# Reshaping a minibinder against elongation factor P

The target is elongation factor P from Alphaproteobacteria, a protein that helps ribosomes translate runs of proline. The binding site lies across several strands and their neighbouring loops, where a hydrophobic patch is bordered by polar and acidic side chains.

Target sequence: MKIQTNEIRIGNILENNGKRCIVLKTATFKAGKGGAYIQVEMRDLKTRNKVNERWRTSDHVDKLEVVSRKCSFLFSDGPNSTFMDSENFEQFSVENSILGQGAKFLKENMSVTIDLIDNQAVAVLLPKTISMKISETETALKGQTATSSFKPATLENGVKIMVPGHIEVGTRILINTTDNTYSGKE

The starting binder is a helical miniprotein of 89 residues: MSLYERVLEKLAERPGNISPSRVFAAVMQVMQAAGVDDPDEFSRLLRQAFLELNPGGDAAEIEREADEAVDRYLELFRRFIERQRERRQ

Modelled complex:
């Protein structure tokens, strides 16, 4: 749907020059003669590159409608993951390419939010923090002076992560899903 | 074709491990397609799939896992059926 550029808000999804972009920042300024302008910083959803545009406030842009569905994860079959909408129980599949590395962290019945445009999933939002068990890690040698407090470990899903030296096999840890980092001991 | 045979066909459509939630998904799809909304039939199909698709290992453990899966998913199935009845009214 077309909107005037002065109606653009942070978080809007715009279709611009064949690209779907999320608005990160806006700034309006008034030129004396010639009217007001809006400068918009965006991120291309596909490439993740930042895009900057400047428009007159009377110009128009296409705003895409995003529908968010609260879902639970059911299962994966390799290339796809199947989810169930928590409200209407409709099942649908999402390509794992859309989840990226997040696909490896899906656990049975995990709650996620799926964002759709034109009834097609464009993002799957995992919980901010998830619990995972350490399946492999090395033991720090007693009495050594280490220059790092972190060591490599393997999670139960095979993903490798850096953890504090005191973490042992079998420990459940919390992971920040935004950056896939150790967030604490469960 | 029995409902259970249709569940097996649904599960065979894709590769990968047969997990409790995958079995649940298949049972729901088959029952919805057949127009069956009986919780007792759901429990029976889910339990049967668990017992038959997890051969090997300790039989008592497998039965316990089947009971736990039925307990976990039966409430979700009941909520689904209630939702469907509201839409028809």
């Amino acid at each position: 749907m077309k909107i005037q550029t002065n109606e653009i808000r942070i978080g809007n999804i715009l279709e611009n020059n064949g690209k779907r972009c999320i608005v990160l920042k806006t700034a309006t300024f008034k030129a004396g003669k010639g009217g007001a302008y809006i400068q918009v910083e965006m991120r291309d959803l596909k490439t993740r590159n930042k895009v900057n545009e400047r428009w007159r406030t009377s110009d128009h842009v296409d705003k895409l409608e995003v529908v968010s569905r609260k879902c639970s994860f059911l299962f994966s079959d390799g290339p796809n993951s199947t989810f169930m909408d928590s409200e209407n129980f409709e099942q649908f599949s999402v390509e794992n390419s859309i989840l990226g590395q997040g696909a490896k962290f899906l656990k049975e019945n995990m709650s996620v939010t799926i964002d759709l445009i034109d009834n097609q999933a464009v993002a799957v939002l995992l919980p901010k923090t998830i619990s995972m068990k350490i399946s492999e890690t090395e033991t720090a040698l007693k009495g050594q002076t280490a220059t790092s407090s972190f060591k490599p470990a393997t999670l139960e899903n095979g993903v490798k992560i850096m953890v504090p030296g005191h973490i042992e096999v079998g420990t459940r840890i919390l992971i920040n899903t935004t950056d896939n980092t150790y967030s604490g001991k469960e | 074709m029995s409902l259970y045979e249709r569940v097996l066909e649904k599960l065979a459509e894709r590769p990968g491990n047969i997990s409790p939630s995958r079995v649940f998904a298949a049972v729901m799809q088959v029952m919805q397609a057949a127009g069956v909304d009986d919780p007792d039939e759901f429990s029976r199909l889910l339990r049967q799939a668990f017992l038959e698709l997890n051969p090997g290992g300790d039989a008592a453990e497998i039965e316990r896992e089947a009971d736990e899966a039925v307990d976990r998913y039966l409430e979700l199935f009941r909520r689904f059926i209630e939702r469907q009845r509201e839409r028809r009214q």

All structures and binding outcomes here are computational predictions, and none has been measured.

At the start, the binder's helix 2 rests Arg22 against target Phe75, and Phe24 and Met28 against target Met84. The same helix hydrogen bonds to target Leu74, Gln91 and Glu108. Helix 4 reaches target Phe89, Glu108 and Asn109, while Arg14, in a binder loop, pairs with target Asp77. Each design is made from the best one so far, called the template.

## 1. Arg14→Lys and Met28→Ala

Should Arg14→Lys and Met28→Ala be adopted, the target is expected to be held more weakly. In the template, binder Arg14 lies against target Phe75 and forms a salt bridge with Asp77, while binder Met28 meets target Met84. Lysine keeps the charge but lacks arginine's flat guanidinium group, and alanine removes most of a hydrophobic side chain. Either could matter, but the variant has no reliable pose to inspect. The template stays.

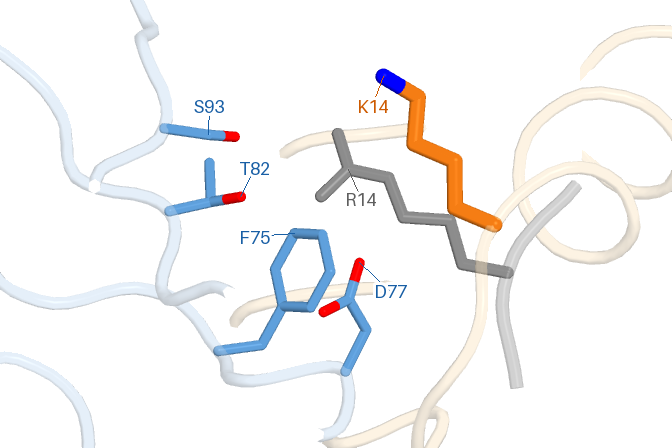
Arg14→Lys laid onto the template's pose, with the old side chain in gray, the new one in orange and target Phe75, Asp77, Thr82 and Ser93 in blue. Throughout, dashed lines are the polar contacts of just the one model drawn; a bond that most other predictions lack is treated as absent in the text.

## 2. Arg14→Asn and Phe80→Val

For Arg14→Asn with Phe80→Val, the predicted call is reduced binding. Asparagine is short and neutral, so it cannot keep the salt bridge to target Asp77. On helix 4, valine offers target Phe89 much less surface than the ring it replaces. Both are plausible costs, though the new contacts are uncertain, and neither change is kept.

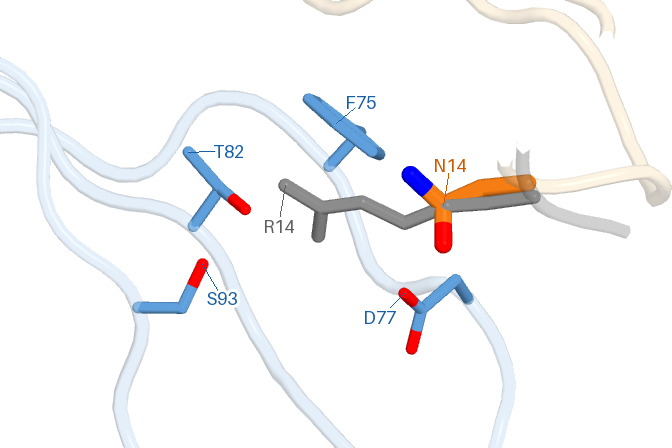
Arg14→Asn laid onto the template's pose, near target Phe75 and Asp77.

## 3. Arg14→Gln, Ser21→Trp, Tyr73→Phe and Phe80→Leu

The computed effect of Arg14→Gln, Ser21→Trp, Tyr73→Phe and Phe80→Leu is a decrease in binding. Binder Ser21 hydrogen bonds to target Glu108 and the backbone of Leu74, a close approach that may leave no room for tryptophan. Phenylalanine lacks the hydroxyl that binder Tyr73 offers target Glu108 and Asn109. The other changes remove the charge facing target Asp77 and the ring against target Phe89. No dependable pose emerges to help separate these effects, and the template stands.

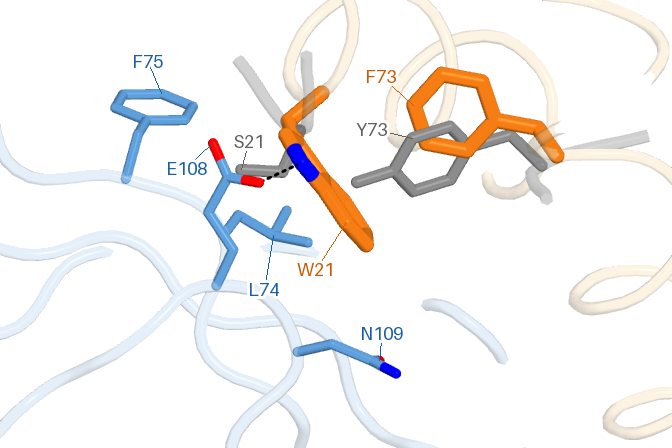
Ser21→Trp and Tyr73→Phe beside target Leu74, Phe75, Glu108 and Asn109.

## 4. Gln48→Asp and Arg72→Thr

Following Gln48→Asp and Arg72→Thr, the target is predicted to be bound better than by the template. Binder position 48, on helix 3, has no consistent contact with the target before or after, and position 72, on helix 4, only grazes target Asn109 in either form. Binder Pro20 even loses its packing against target Glu108. The contacts do not explain the gain. Both changes enter the template.

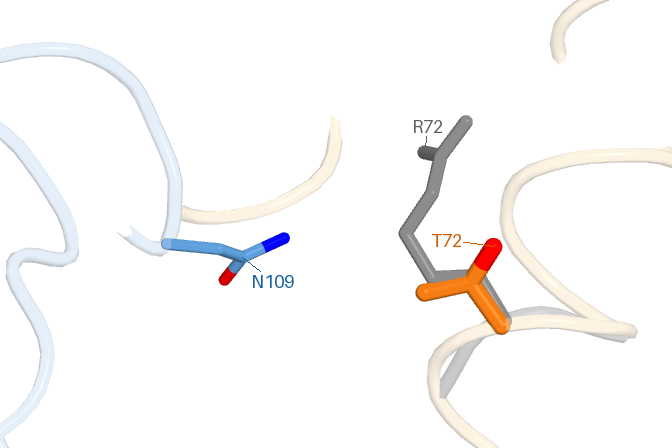
Arg72→Thr beside target Asn109.

## 5. Arg14→Met, Ala25→Gly, Gln29→Arg and Arg79→Leu

With Arg14→Met, Ala25→Gly, Gln29→Arg and Arg79→Leu, the modelled complex is far less stable. In the template, target Gln91 hydrogen bonds to binder Gln29 and the backbone of Ala25, which also touches target Phe75. Glycine removes a methyl group and tends to loosen helices, while arginine may fit Gln91 poorly. Methionine gives up the salt bridge to target Asp77, whereas binder Arg79 has little contact to lose. The variant cannot be placed reliably and is dropped.

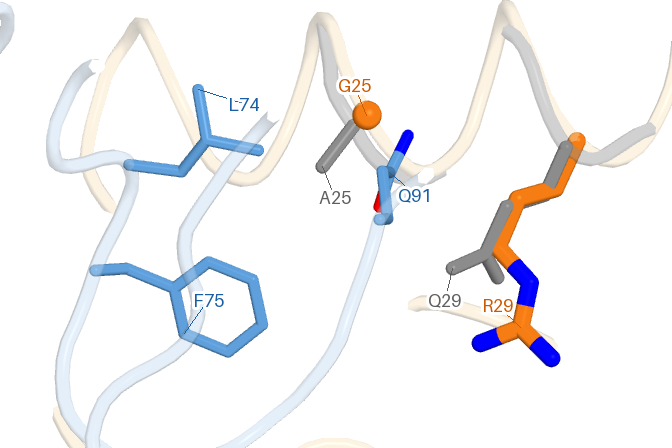
Gln29→Arg and Ala25→Gly laid onto the template's pose, near target Leu74, Phe75 and Gln91.

## 6. Tyr73→Phe and Arg79→Gln

Per the model, binding after Tyr73→Phe and Arg79→Gln moves sharply downward. Binder Arg79 only brushes target Ser86 and Phe89, so suspicion falls on the hydrogen bonds from binder Tyr73 to target Glu108 and Asn109, which a phenylalanine ring cannot supply. With paired changes and no trustworthy pose, that remains an inference. The template is unchanged.

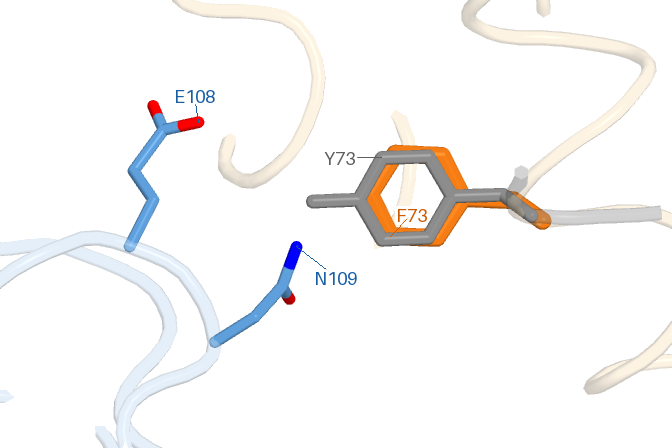
Tyr73→Phe beside target Glu108 and Asn109.

## 7. Pro15→Leu and Ala25→Val

Should Pro15→Leu and Ala25→Val be adopted, the predicted hold on the target is much weaker. Binder Ala25 sits against target Phe75 with its backbone bonded to Gln91, and a branched valine could push the helix away. Binder Pro15 hardly reaches target Asp77, although replacing it may make the loop floppier. The new arrangement is unresolved, and both changes are left behind.

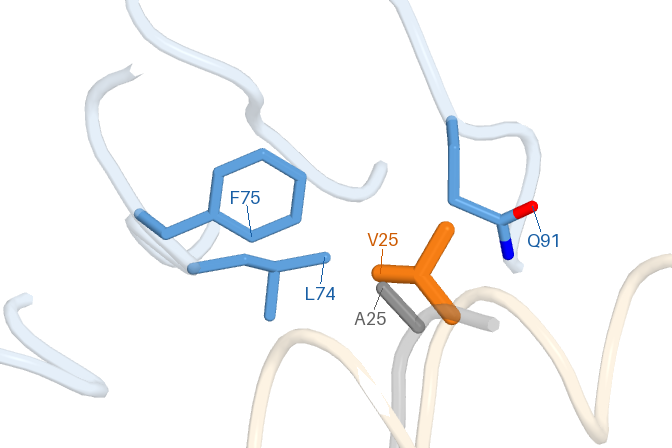
Ala25→Val among target Leu74, Phe75 and Gln91.

## 8. Phe24→Lys and Phe80→Leu

For Phe24→Lys with Phe80→Leu, the prediction is greatly reduced binding. Binder Phe24 covers target Leu74 and Met84, and binder Phe80 meets target Phe89. Lysine would bring a charge onto this hydrophobic patch, where shedding its water is costly, and leucine would end the aromatic pairing with Phe89. No convincing pose is found, and the template keeps both rings.

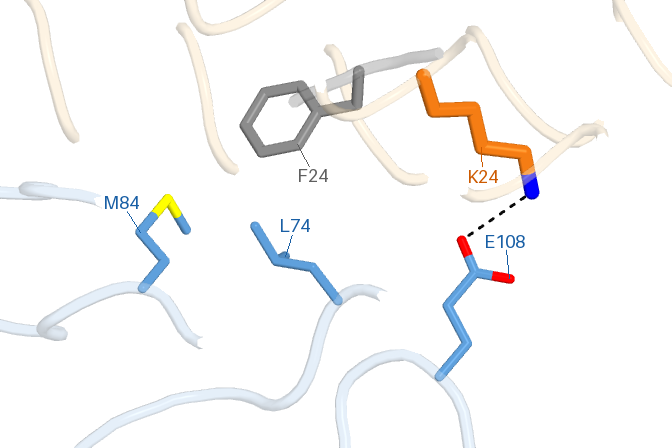
Phe24→Lys near target Leu74, Met84 and Glu108.

## 9. Arg14→Tyr and Ala25→Leu

The computed result of Arg14→Tyr and Ala25→Leu is a large decrease in binding. Tyrosine cannot form the salt bridge to target Asp77, and leucine needs much more room than alanine beside target Phe75 and Gln91. Crowding would fit design 7 too, though the variant's own contacts cannot be read. Neither change is carried forward.

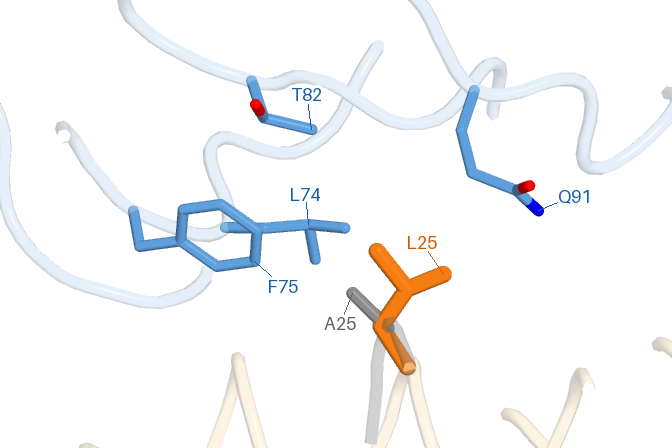
Ala25→Leu among target Leu74, Phe75, Thr82 and Gln91.

## 10. Arg14→His and Arg83→Val

Following Arg14→His and Arg83→Val, the target is expected to be bound better than by the template. Histidine trades the salt bridge with target Asp77 for a hydrogen bond and lies against target Phe75, which Arg14 no longer does in this template. The salt bridge therefore appears dispensable.

On helix 4, binder Arg83 only skims target Glu87 and Phe89, whereas valine settles against Phe89, a good match for a nonpolar side chain. Either change could supply the gain, and both join the template.

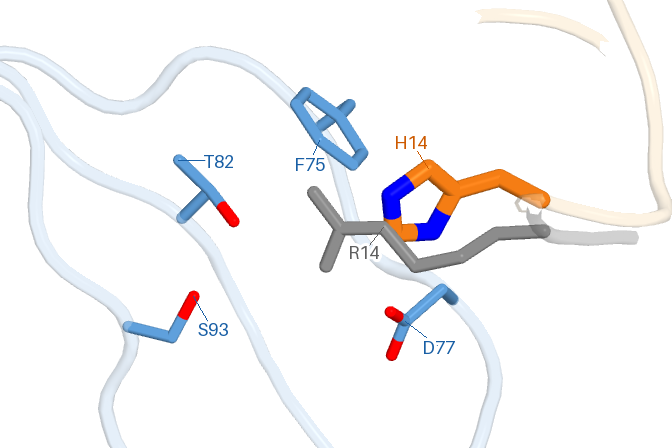
Arg14→His near target Phe75, Asp77, Thr82 and Ser93.

## 11. Arg22→His, Ala25→Leu, Tyr73→Phe and Arg87→Ser

After Arg22→His, Ala25→Leu, Tyr73→Phe and Arg87→Ser, the complex is predicted to be much less stable. Earlier suspects return: bulk at binder position 25, and no hydroxyl at 73 for target Glu108 and Asn109. Replacing binder Arg22 may also disturb packing against target Phe75, while binder Arg87 has only a glancing contact with target Asn88. The pose is too uncertain to assign blame, and the template stays.

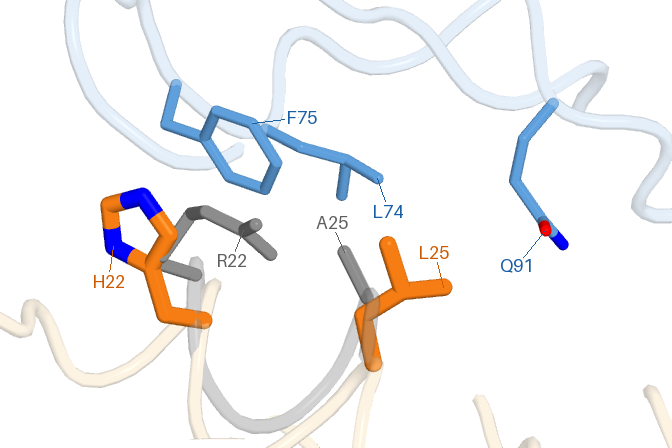
Ala25→Leu and Arg22→His beside target Leu74, Phe75 and Gln91.

## 12. Ala25→Ser and Tyr73→Trp

Per the model, Ala25→Ser and Tyr73→Trp move binding downward. Serine keeps alanine's contacts and adds a hydrogen bond to target Gln91. Tryptophan exchanges tyrosine's hydrogen bonds for packing across target Leu74, Glu108 and Asn109.

Elsewhere, binder Gln32 gains a hydrogen bond to the backbone of target Phe89, and binder Leu76 reaches target Met84. However, binder His14 loses its hydrogen bond to target Asp77, and the backbone of binder Ser21 loses its bond to target Glu108. The polar losses may outweigh the gains. The design is set aside.

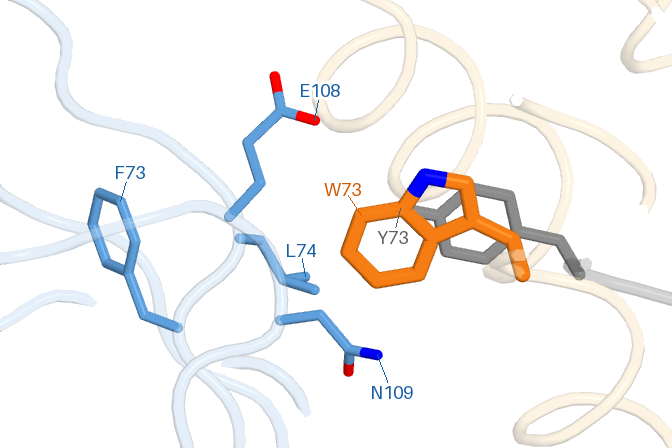
Tyr73→Trp beside target Phe73, Leu74, Glu108 and Asn109.

## 13. Phe24→Leu and Ala25→Tyr

Should Phe24→Leu and Ala25→Tyr be adopted, the target is expected to be held far more weakly. Leucine offers less surface to target Leu74 and Met84, while tyrosine puts a large ring where alanine fits against target Phe75. No clear pose results, but crowding at binder position 25 is again plausible. Neither change is kept.

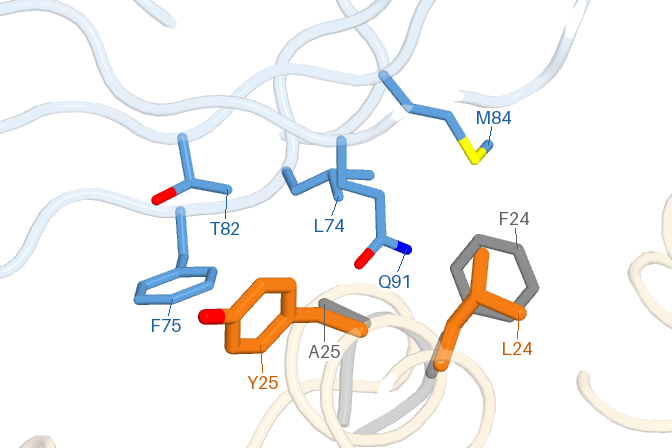
Ala25→Tyr and Phe24→Leu near target Leu74, Phe75, Met84 and Gln91.

## 14. Ser21→Gly, Arg22→Gln, Gln32→Arg and Tyr73→Trp

For Ser21→Gly, Arg22→Gln, Gln32→Arg and Tyr73→Trp, the predicted call is enhanced binding. On helix 2, Gln32 has no lasting contact, but the longer arginine lies against target Phe89 and hydrogen bonds to the backbone of Asn88 and Phe89. Glycine gives up serine's contacts with target Leu74 but keeps the backbone bond to Glu108, and binder Gln22 still meets target Phe75.

Tryptophan again replaces hydrogen bonds with packing across target Leu74, Glu108 and Asn109. Binder Met28 and Leu76 gain contact with target Met84, and binder Arg87 bonds to the backbone of target Glu87. Since Trp73 also appears in design 12, its value may depend on its neighbours, with Gly21 perhaps making room. All four changes enter the template.

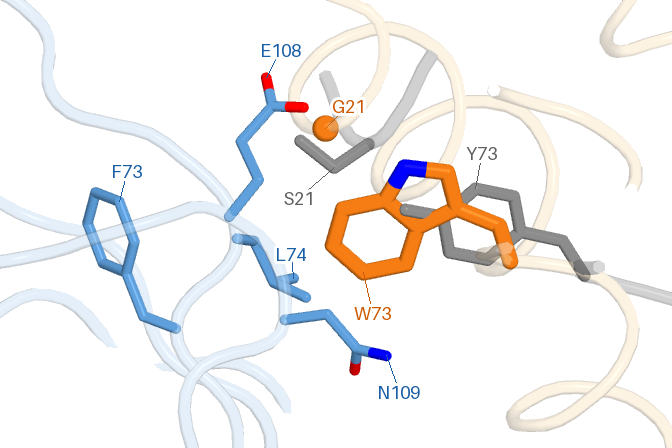
Tyr73→Trp and Ser21→Gly beside target Phe73, Leu74, Glu108 and Asn109.

## 15. Ala25→Ser and Leu51→Ile

The computed effect of Ala25→Ser and Leu51→Ile on binding is essentially none. Serine again fits against target Phe75 and adds a hydrogen bond to Gln91, while binder position 51, on helix 3, stays out of the interface. Binder Met28 loses contact with target Phe89, and binder Arg87 loses its bond to target Glu87, possibly offsetting the addition. The template stands.

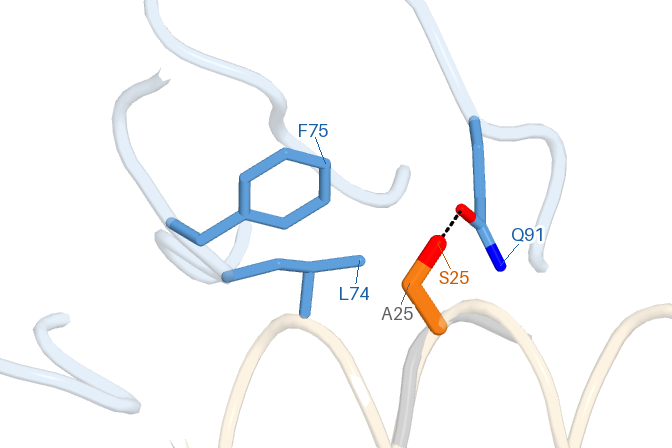
Ala25→Ser among target Leu74, Phe75 and Gln91.

## 16. Met28→Phe and Phe80→Tyr

Following Met28→Phe and Phe80→Tyr, the target is predicted to be bound about as well as by the template. Phenylalanine covers target Met84 and Phe89 just as methionine does, and tyrosine keeps a ring against Phe89. These similar side chains seem to do the same jobs, and the template is retained.

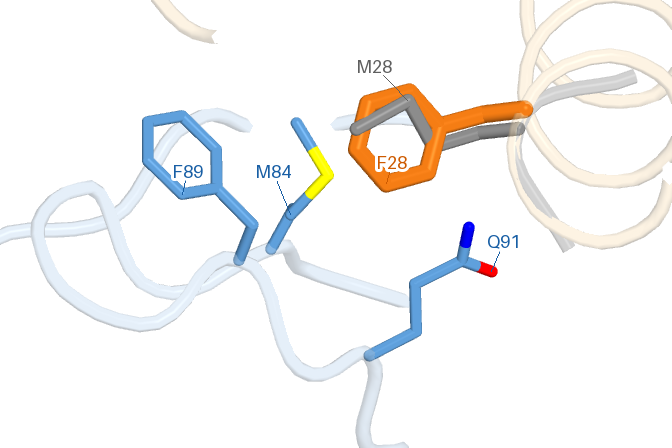
Met28→Phe near target Met84, Phe89 and Gln91.

## The final design

Design 14 is the best overall, with predicted binding far better than the start and a confidently modelled interface. It carries Arg14→His, Ser21→Gly, Arg22→Gln, Gln32→Arg, Gln48→Asp, Arg72→Thr, Tyr73→Trp and Arg83→Val.

Final sequence: MSLYERVLEKLAEHPGNISPGQVFAAVMQVMRAAGVDDPDEFSRLLRDAFLELNPGGDAAEIEREADEAVDTWLELFRRFIEVQRERRQ

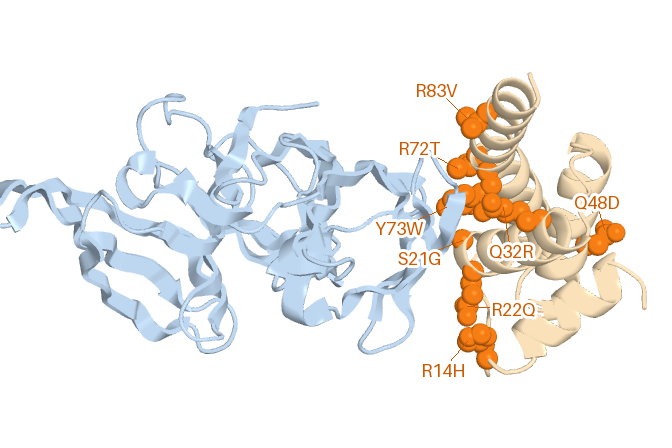
The final complex, with the target in pale blue, the binder in pale orange and side chains that differ from the start as orange spheres.

## What this target wants

The predictions favor hydrophobic cover over target Leu74, Met84 and Phe89, supplied by binder Phe24, Met28, Trp73, Leu76, Phe80 and Val83. Phenylalanine at 28 together with tyrosine at 80 serves about equally well. Beside target Phe75 they favor a small residue at binder position 25, with alanine retained and serine able to fit.

Around that patch, they favor hydrogen bonding partners: binder Gln29 and the Ala25 backbone for target Gln91, binder Ser19 and the Gly21 backbone for target Glu108, and long arginines at 32 and 87 for the target's loop backbone from Glu87 to Phe89. Histidine is acceptable at binder position 14, although it makes no firm contact in the final model.

The predictions disfavor designs with valine, leucine or tyrosine at binder position 25, lysine or leucine at 24, smaller aliphatic residues at 80, or phenylalanine at 73. Glycine at 25 and arginine at 29 are also suspect. Every design combines several changes, so these preferences are inferred from patterns and would need testing one at a time.